The target is a disease resistance N-terminal domain-containing protein from fabids.

Target sequence: MAELASTIAANILAKIGSLAYSEFDSVFGIKNELRKLRITMSIIKDVLLDAEEKQASDRRLSGWLRQLKDVFYDAEDVLCEVEYEALRKYAGCQRPCIALSTESQNQEH

Starting binder sequence: HHHHHHDDDDDDDDDDDDEIFFLFMSFAAPLLAIIKSIVSKHGGKKAKKKLKKLTKDLIKFIPEVADDDEDIEFIKAAFAYALKKI

In silico complex, binder last:
Amino acid sequence: MAELASTIAANILAKIGSLAYSEFDSVFGIKNELRKLRITMSIIKDVLLDAEEKQASDRRLSGWLRQLKDVFYDAEDVLCEVEYEALRKYAGCQRPCIALSTESQNQEH
Amino acid sequence: HHHHHHDDDDDDDDDDDDEIFFLFMSFAAPLLAIIKSIVSKHGGKKAKKKLKKLTKDLIKFIPEVADDDEDIEFIKAAFAYALKKI
């Protein structure tokens, strides 16, 4: 069950990287936002790694980290939803004949 | 010679909650602001609904990290304002 908060932060970083790699951020004009988010989440992840090392000896820190995971799950969910909504817009316009790829090359040999 | 009559950054809080509060304020609000900017540019109805959930979860988190009623009320007001703007 419970993932570490730093693991969820790393998942958010991976999502940011996926969006930047596909040039999603350039197409949708969020390049600056993704850059800032990447920097912010990288710092947060490093701080969380240190805090998670200490949480076994600090009950308040352990409780705080557990609640913070909910915040990070929500953040990841927002980013995934934005990506899904954008892909849905594109998926409907470009491939009316993808099923016809098998029709392509009946070459007579 | 110092004519600065201002005591800067005096932290009278000695409990462990100071560190947690600082982490929350240093990162959670900027995180929300960045994600809100992304959603306002390209988010649809479902993304905005999930952004509201993120904001509500941050608001619920505030009483766990603040140790002063004045700080709690200020932070709650700022985040409730941000939620209202979604």

Every structure and effect on binding described here is computed, not measured.

## Mutant 1: Phe24Val + His42Phe

In the binder's first helix, Phe24 grazes target Trp64 and His42 rests against target Phe28. The pair of substitutions leaves the predicted hold neither tighter nor looser. Val24 meets target Val47 and Trp64, and Phe42 moves toward Val82, Glu85 and Ala86, apparently an even trade. The starting binder remains the parent sequence.

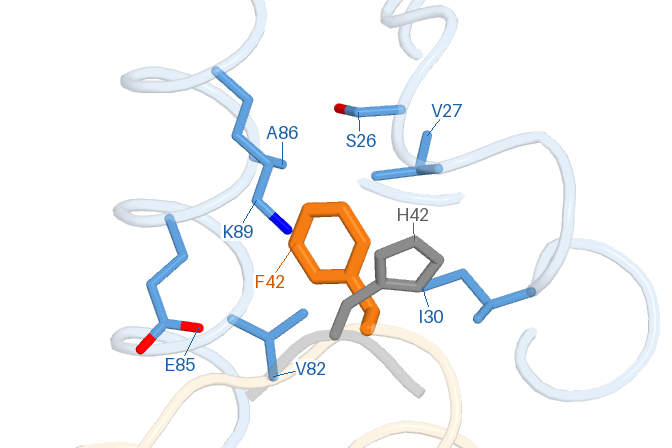
His42Phe, with the old side chain gray, the new one orange, and target residues including Val82, Glu85 and Ala86 blue. These views use one predicted model apiece and draw its polar contacts as dashes; only those that persist from model to model count as bonds in the text.

## Mutant 2: Ile20Val + Ala47Asp

Binder Ile20 touches target Leu61 and Trp64, while Ala47, in the second helix, touches target Glu81 and hydrogen-bonds through its backbone to Glu85. With both substitutions applied, predicted binding is greatly reduced. No reliable pose emerges; repulsion between Asp47 and the two glutamates is a plausible cause.

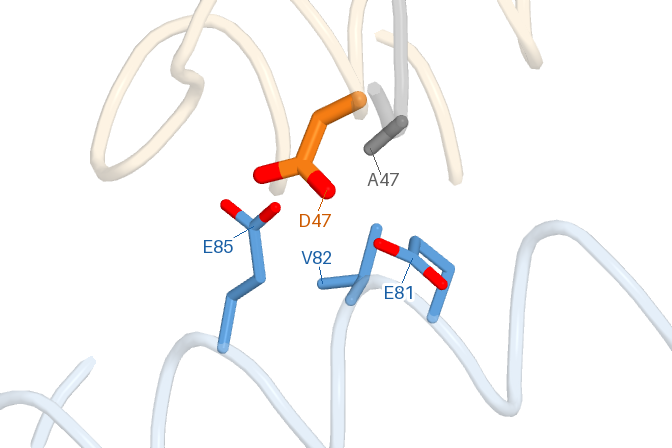
Ala47Asp beside target Glu81, Val82 and Glu85.

## Mutant 3: Asp57Asn + Leu58Asp

Binder Asp57 lies near the like-charged target Asp74, and Leu58 covers target Val71. In the presence of these substitutions, modelled binding appears sharply diminished. The binder cannot be placed with confidence, perhaps because burying a carboxylate against valine is costly.

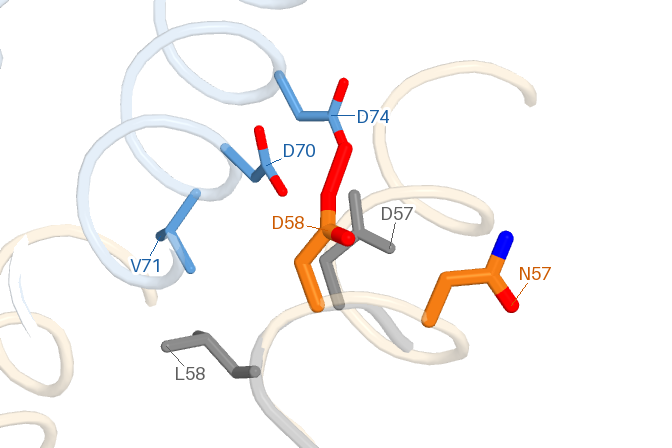
Asp57Asn + Leu58Asp near target Asp70, Val71 and Asp74.

## Mutant 4: Lys50Asp + Leu58Arg

Binder Lys50 forms salt bridges with target Asp77 and Glu81, while Leu58 meets target Val71. If these substitutions were made, binding would be expected to suffer severely. The pose is uncertain, but reversing a complementary charge and charging a nonpolar contact could both contribute.

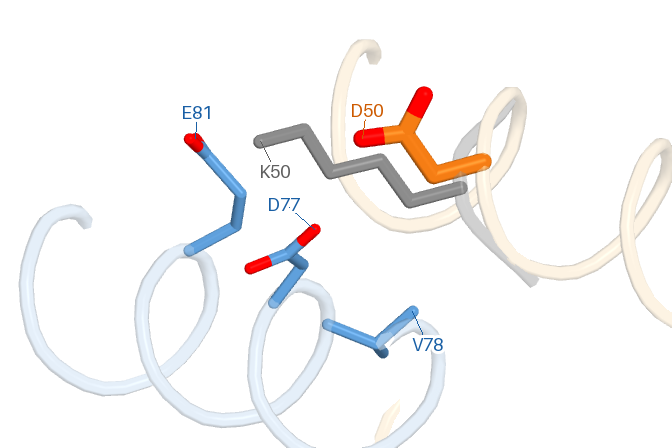
Lys50Asp with target Asp77, Val78 and Glu81.

## Mutant 5: His42Phe + Asp57Val

Binder His42 contacts target Phe28, and Asp57 neighbours target Asp74. With both replaced, predicted affinity falls. Phe42 keeps Phe28 and adds target Glu85, Ala86 and Lys89, while Val57 reaches target Val71. These contacts do not explain the loss.

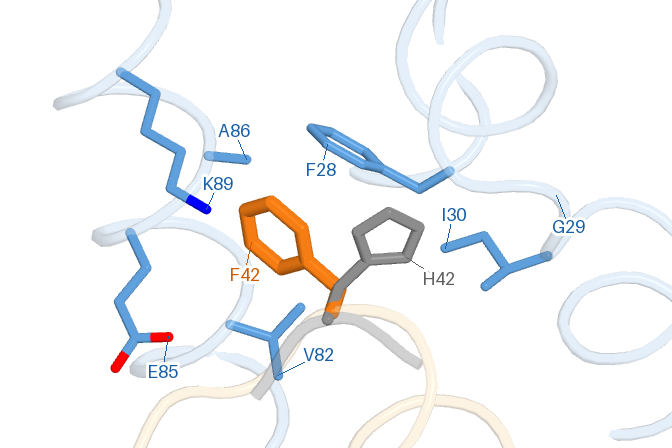
His42Phe among target Phe28, Glu85, Ala86 and Lys89.

## Mutant 6: Ile20Met + Leu31Val

Binder Ile20 sits against target Leu61 and Trp64, and Leu31 against target Met41. The effect on the predicted hold is negligible. Met20 keeps both partners, and Val31 retains Met41 while adding target Leu37, suggesting that both sites accept different hydrophobic shapes.

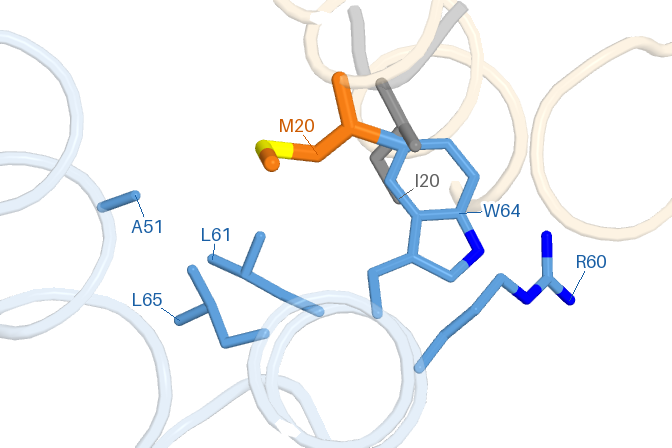
Ile20Met beside target Ala51, Leu61 and Trp64.

## Mutant 7: Lys53Arg + Asp57Asn

Binder Lys53 forms a salt bridge with target Asp74, which also lies near binder Asp57. With these substitutions applied, computed binding is maintained. Arg53 has no lasting contact, but Asn57 hydrogen-bonds to Asp74, possibly offsetting the lost bridge.

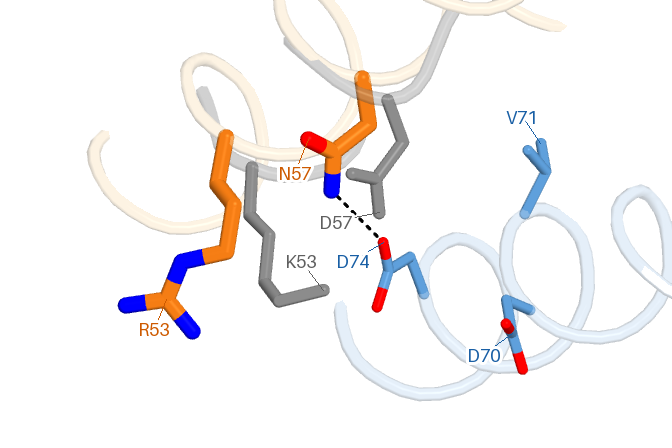
Lys53Arg + Asp57Asn near target Asp70, Val71 and Asp74.

## Mutant 8: Ala47Arg + Leu54Met

Binder Ala47 sits by target Glu81 and Glu85, and Leu54 touches target Val71, Asp74 and Ala75. In this mutant, modelled binding appears greatly diminished, with no dependable pose. Arginine may be too bulky here despite its complementary charge, though methionine could share the blame.

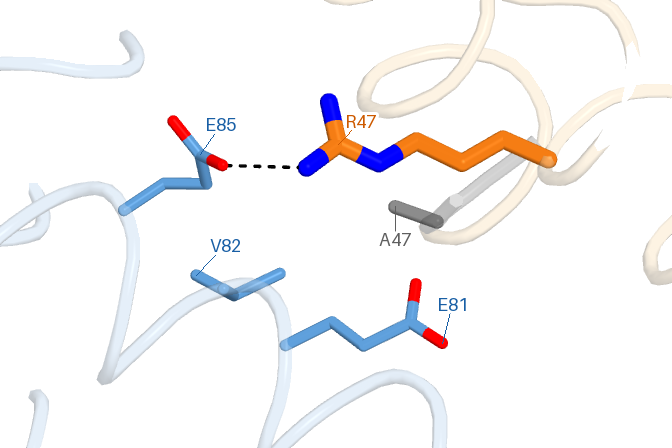
Ala47Arg with target Glu81, Val82 and Glu85.

## Mutant 9: Ala47Val + Lys50Arg

Binder Ala47 touches target Glu81, and Lys50 bridges target Asp77 and Glu81. If both were replaced, the prediction is that binding would be compromised. The binder shifts: Val47 gains target Val82 but loses the backbone hydrogen bond to Glu85, and Arg50 bridges only Asp77. Added bulk may disturb a close fit.

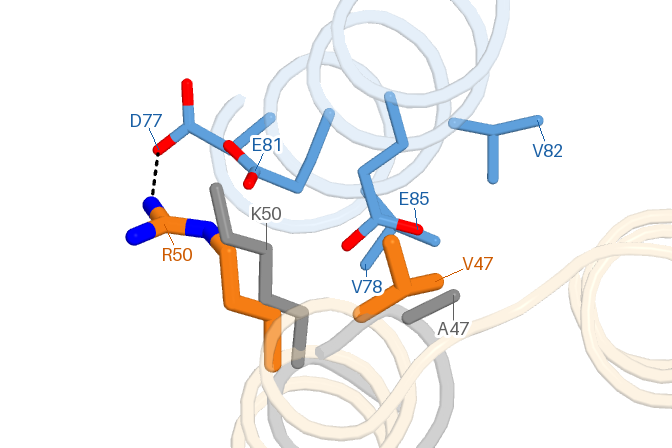
Ala47Val + Lys50Arg alongside target Asp77, Glu81, Val82 and Glu85.

## Mutant 10: Leu31Glu + Lys53Gln

Binder Leu31 contacts target Met41, and Lys53 pairs with target Asp74. With these substitutions, computed affinity drops. Glu31 lies against target Leu37 and Met41, Gln53 only brushes Asp74, and binder Lys50 loses its bridge to target Glu81. Both the lost ion pairs and a charge in nonpolar surroundings probably matter.

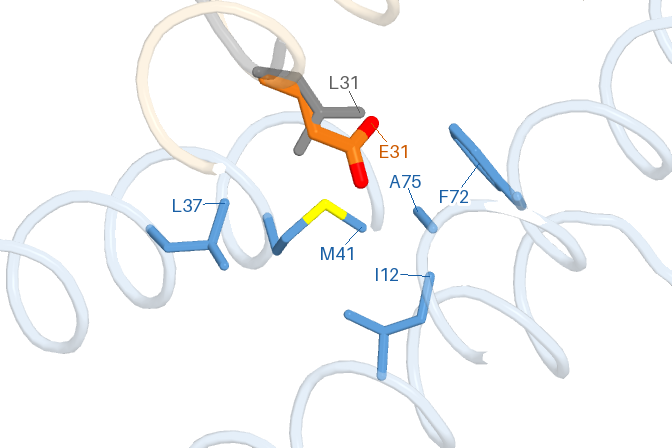
Leu31Glu among target Leu37, Met41 and Ala75.

## Mutant 11: Phe27Leu + Leu58Arg

Binder Phe27 spans target Thr40, Ile43 and Ile44, and Leu58 covers target Val71. The change makes the predicted hold far looser. In a shifted pose, Leu27 keeps only Ile44, Arg58 bridges to target Asp70, and binder Lys53 loses its bridge. The new ion pair seemingly cannot make up for these losses.

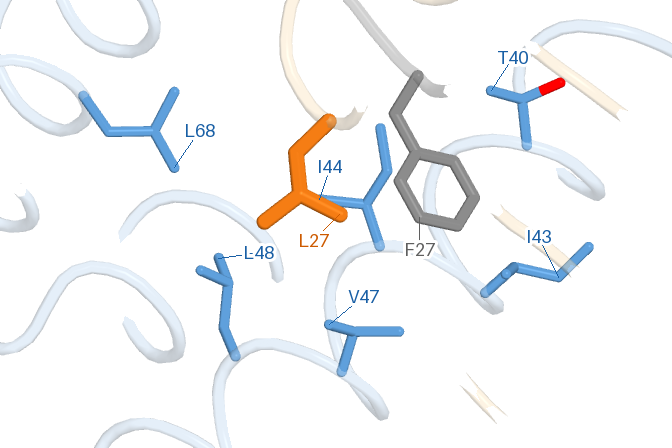
Phe27Leu beside target Thr40, Ile43 and Ile44.

## Mutant 12: Leu54Arg + Glu64Asn

Binder Leu54 meets target Val71, Asp74 and Ala75, and loop residue Glu64 touches target Gln67. With the pair applied, predicted binding is reduced. Arg54 bridges target Asp70 and Asp74, and Asn64 grazes target Arg60. However, the binder moves, parting its Ile35 from target Leu37 and Val78, which may outweigh the new bridges.

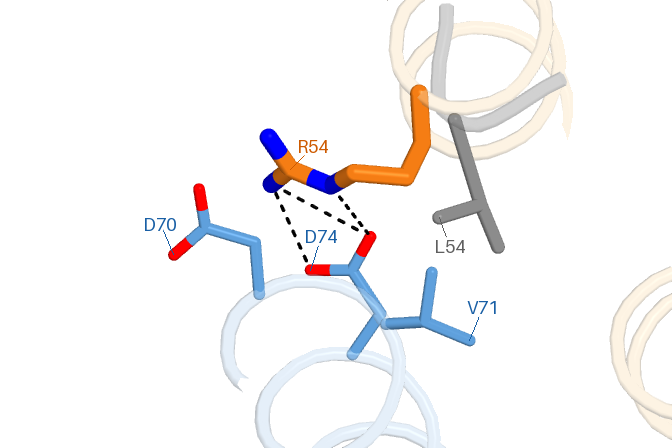
Leu54Arg near target Asp70, Val71 and Asp74, with the old binder overlaid on the new pose.

## Mutant 13: Ser37Asn + Ile38Lys

Binder Ser37 hydrogen-bonds to target Glu33, which binder Ile38 also touches. In the presence of both substitutions, modelled binding appears diminished. The pose shifts, Asn37 moves to target Ile30, and Lys38 makes only glancing contacts. Lysine finds no salt bridge and probably suits this largely nonpolar spot poorly.

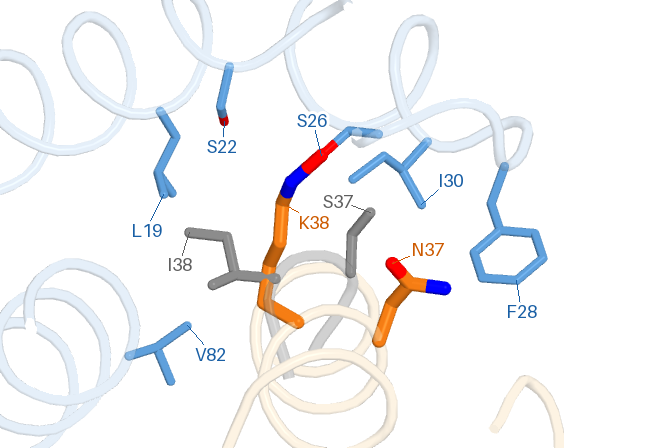
Ser37Asn + Ile38Lys near target Leu19, Ser26, Ile30 and Val82, with the old binder superimposed on the new pose.

## Mutant 14: Val39Ile + His42Trp

Binder Val39 skims target Val78 and Val82, and His42 leans on target Phe28. If both were enlarged in this way, binding would be expected to weaken. Ile39 has no stable contact, while Trp42 keeps Phe28 and adds a backbone hydrogen bond to target Lys89. Binder Ile35 loses target Ala75, hinting that the bulk disturbs packing elsewhere.

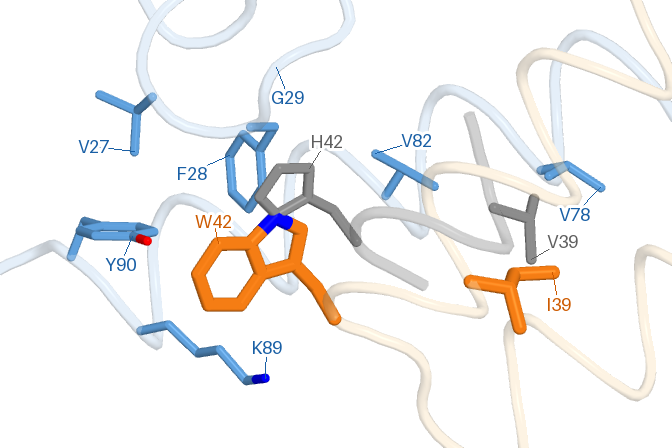
Val39Ile + His42Trp with target Phe28, Val78, Val82 and Lys89.

## Mutant 15: Phe27Thr + Ala47Tyr

Binder Phe27 covers target Thr40, Ile43 and Ile44, and Ala47 adjoins target Glu81 and Glu85. With these substitutions, predicted affinity falls steeply. No trustworthy pose results; threonine may cover too little surface, and tyrosine may lack room.

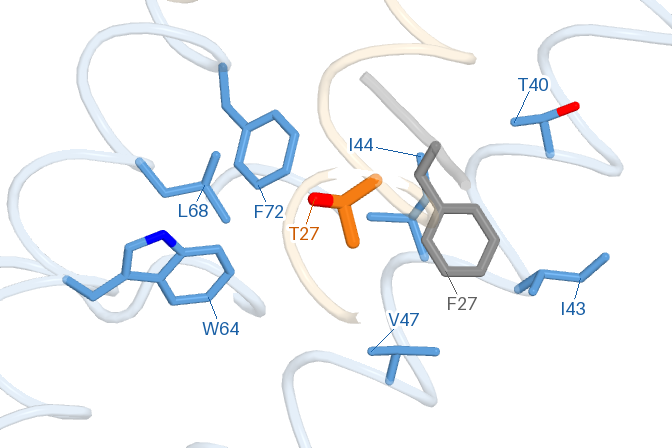
Phe27Thr near target Thr40, Ile43 and Ile44.

## Mutant 16: Phe24Ile + Ala47Ser

Binder Phe24 only brushes target Trp64, while Ala47 touches target Glu81 and bonds through its backbone to Glu85. The effect on the predicted hold is to tighten it. Ile24 reaches target Leu48 and Leu68, and Ser47 keeps the backbone bond, adds its own hydrogen bond to Glu85 and touches target Val82. Better hydrophobic fit, the compact hydroxyl, or both could be responsible. This mutant becomes the parent sequence.

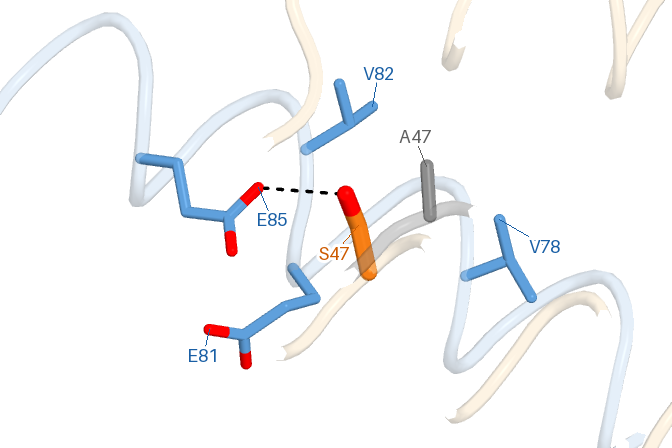
Ala47Ser beside target Glu81, Val82 and Glu85.

## Mutant 17: Leu31Phe + Leu54Phe

In the new parent sequence, Leu31 touches target Ile12 and Leu37, and Leu54 touches target Val71, Asp74, Ala75 and Val78. With both substitutions applied, predicted binding is enhanced. Phe31 spans target Leu37, Thr40, Met41 and Ala75, while Phe54 retains Val71, Asp74 and Ala75. The rings probably fill the space between target helices more fully, though neither is tested alone. Both are carried into the parent sequence.

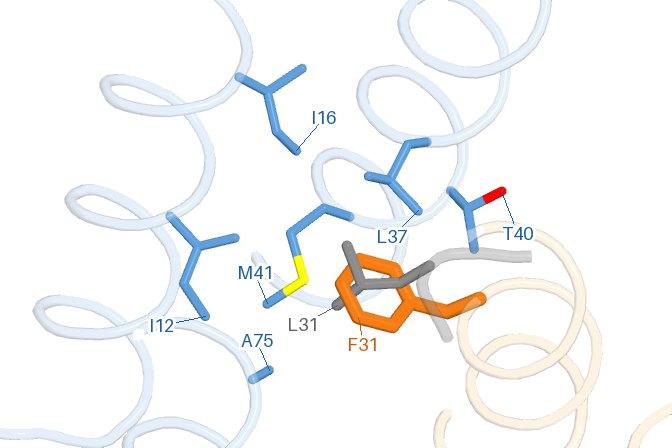
Leu31Phe among target Leu37, Thr40, Met41 and Ala75.

## Mutant 18: Glu64Lys + Val65Ile

Binder loop residues Glu64 and Val65 have no persistent target contact in this parent sequence. In the presence of their replacements, modelled binding appears essentially unaffected. Lys64 hydrogen-bonds to target Gln67 and Ile65 stays free; an exposed bond may add little. Neither substitution is kept.

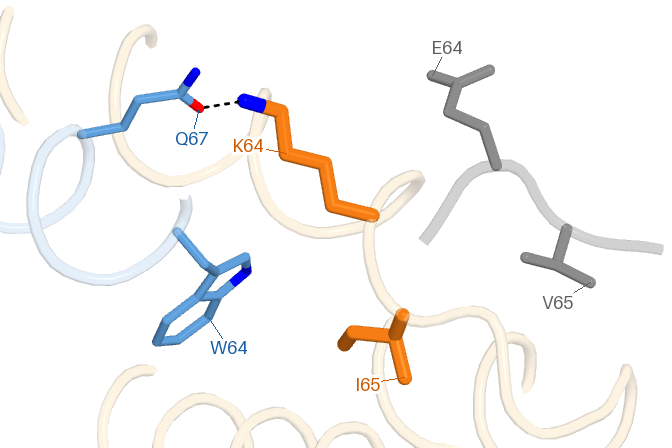
Glu64Lys + Val65Ile near target Trp64 and Gln67, with the old binder overlaid on the new pose.

## Mutant 19: Ile34Thr + Phe61Leu

Binder Ile34 contacts target Glu33, Lys36 and Leu37, and Phe61 contacts target Trp64, Gln67, Leu68 and Val71. If these substitutions were made, predicted binding would be about the same. Both smaller residues keep those partners, which probably explains the tolerance. The parent sequence stands.

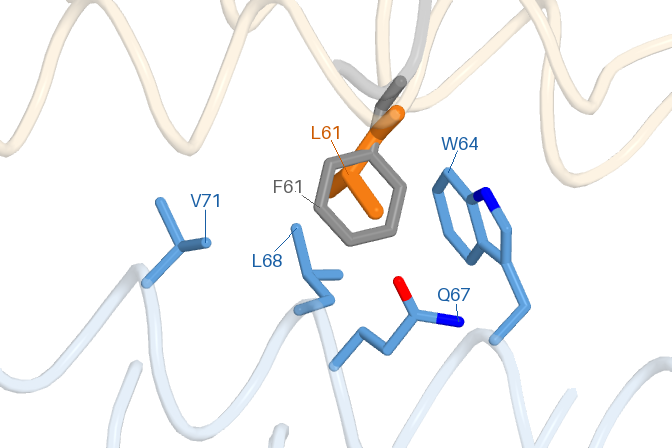
Phe61Leu with target Trp64, Gln67, Leu68 and Val71.

## The resulting design

The best design carries Phe24Ile + Leu31Phe + Ala47Ser + Leu54Phe and is predicted to bind far better than the starting binder.

Final sequence: HHHHHHDDDDDDDDDDDDEIFFLIMSFAAPFLAIIKSIVSKHGGKKSKKKLKKFTKDLIKFIPEVADDDEDIEFIKAAFAYALKKI

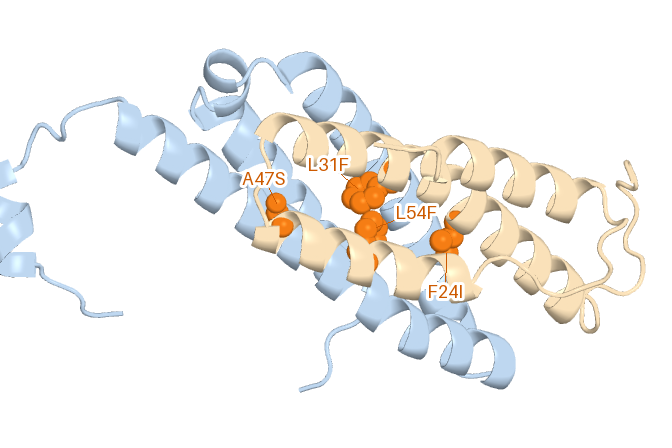
The whole final complex, with the target pale blue, the binder pale orange, and side chains that differ from the start as orange spheres.

## What the predictions favor

Because substitutions come in pairs, preferences at single positions are inferences. The predictions favor a broad hydrophobic face across both binder helices: Ile24 against target Leu48 and Leu68, Phe27 over target Thr40, Ile43 and Ile44, Phe31 and Phe54 around target Ala75, and Leu58 on target Val71. Every mutant that puts a charge at binder position 31, 38, 54 or 58, or shrinks Phe27, fares worse, even when new salt bridges form.

Along the target's acidic edge, they favor binder Lys50 near Asp77 and Glu81, and a small residue at binder position 47, where serine can hydrogen-bond to target Glu85. Aspartate, valine, arginine and tyrosine there all accompany weaker predicted binding. Binder positions 20, 34, 61, 64 and 65 look more forgiving, each accepting at least one replacement with little predicted effect.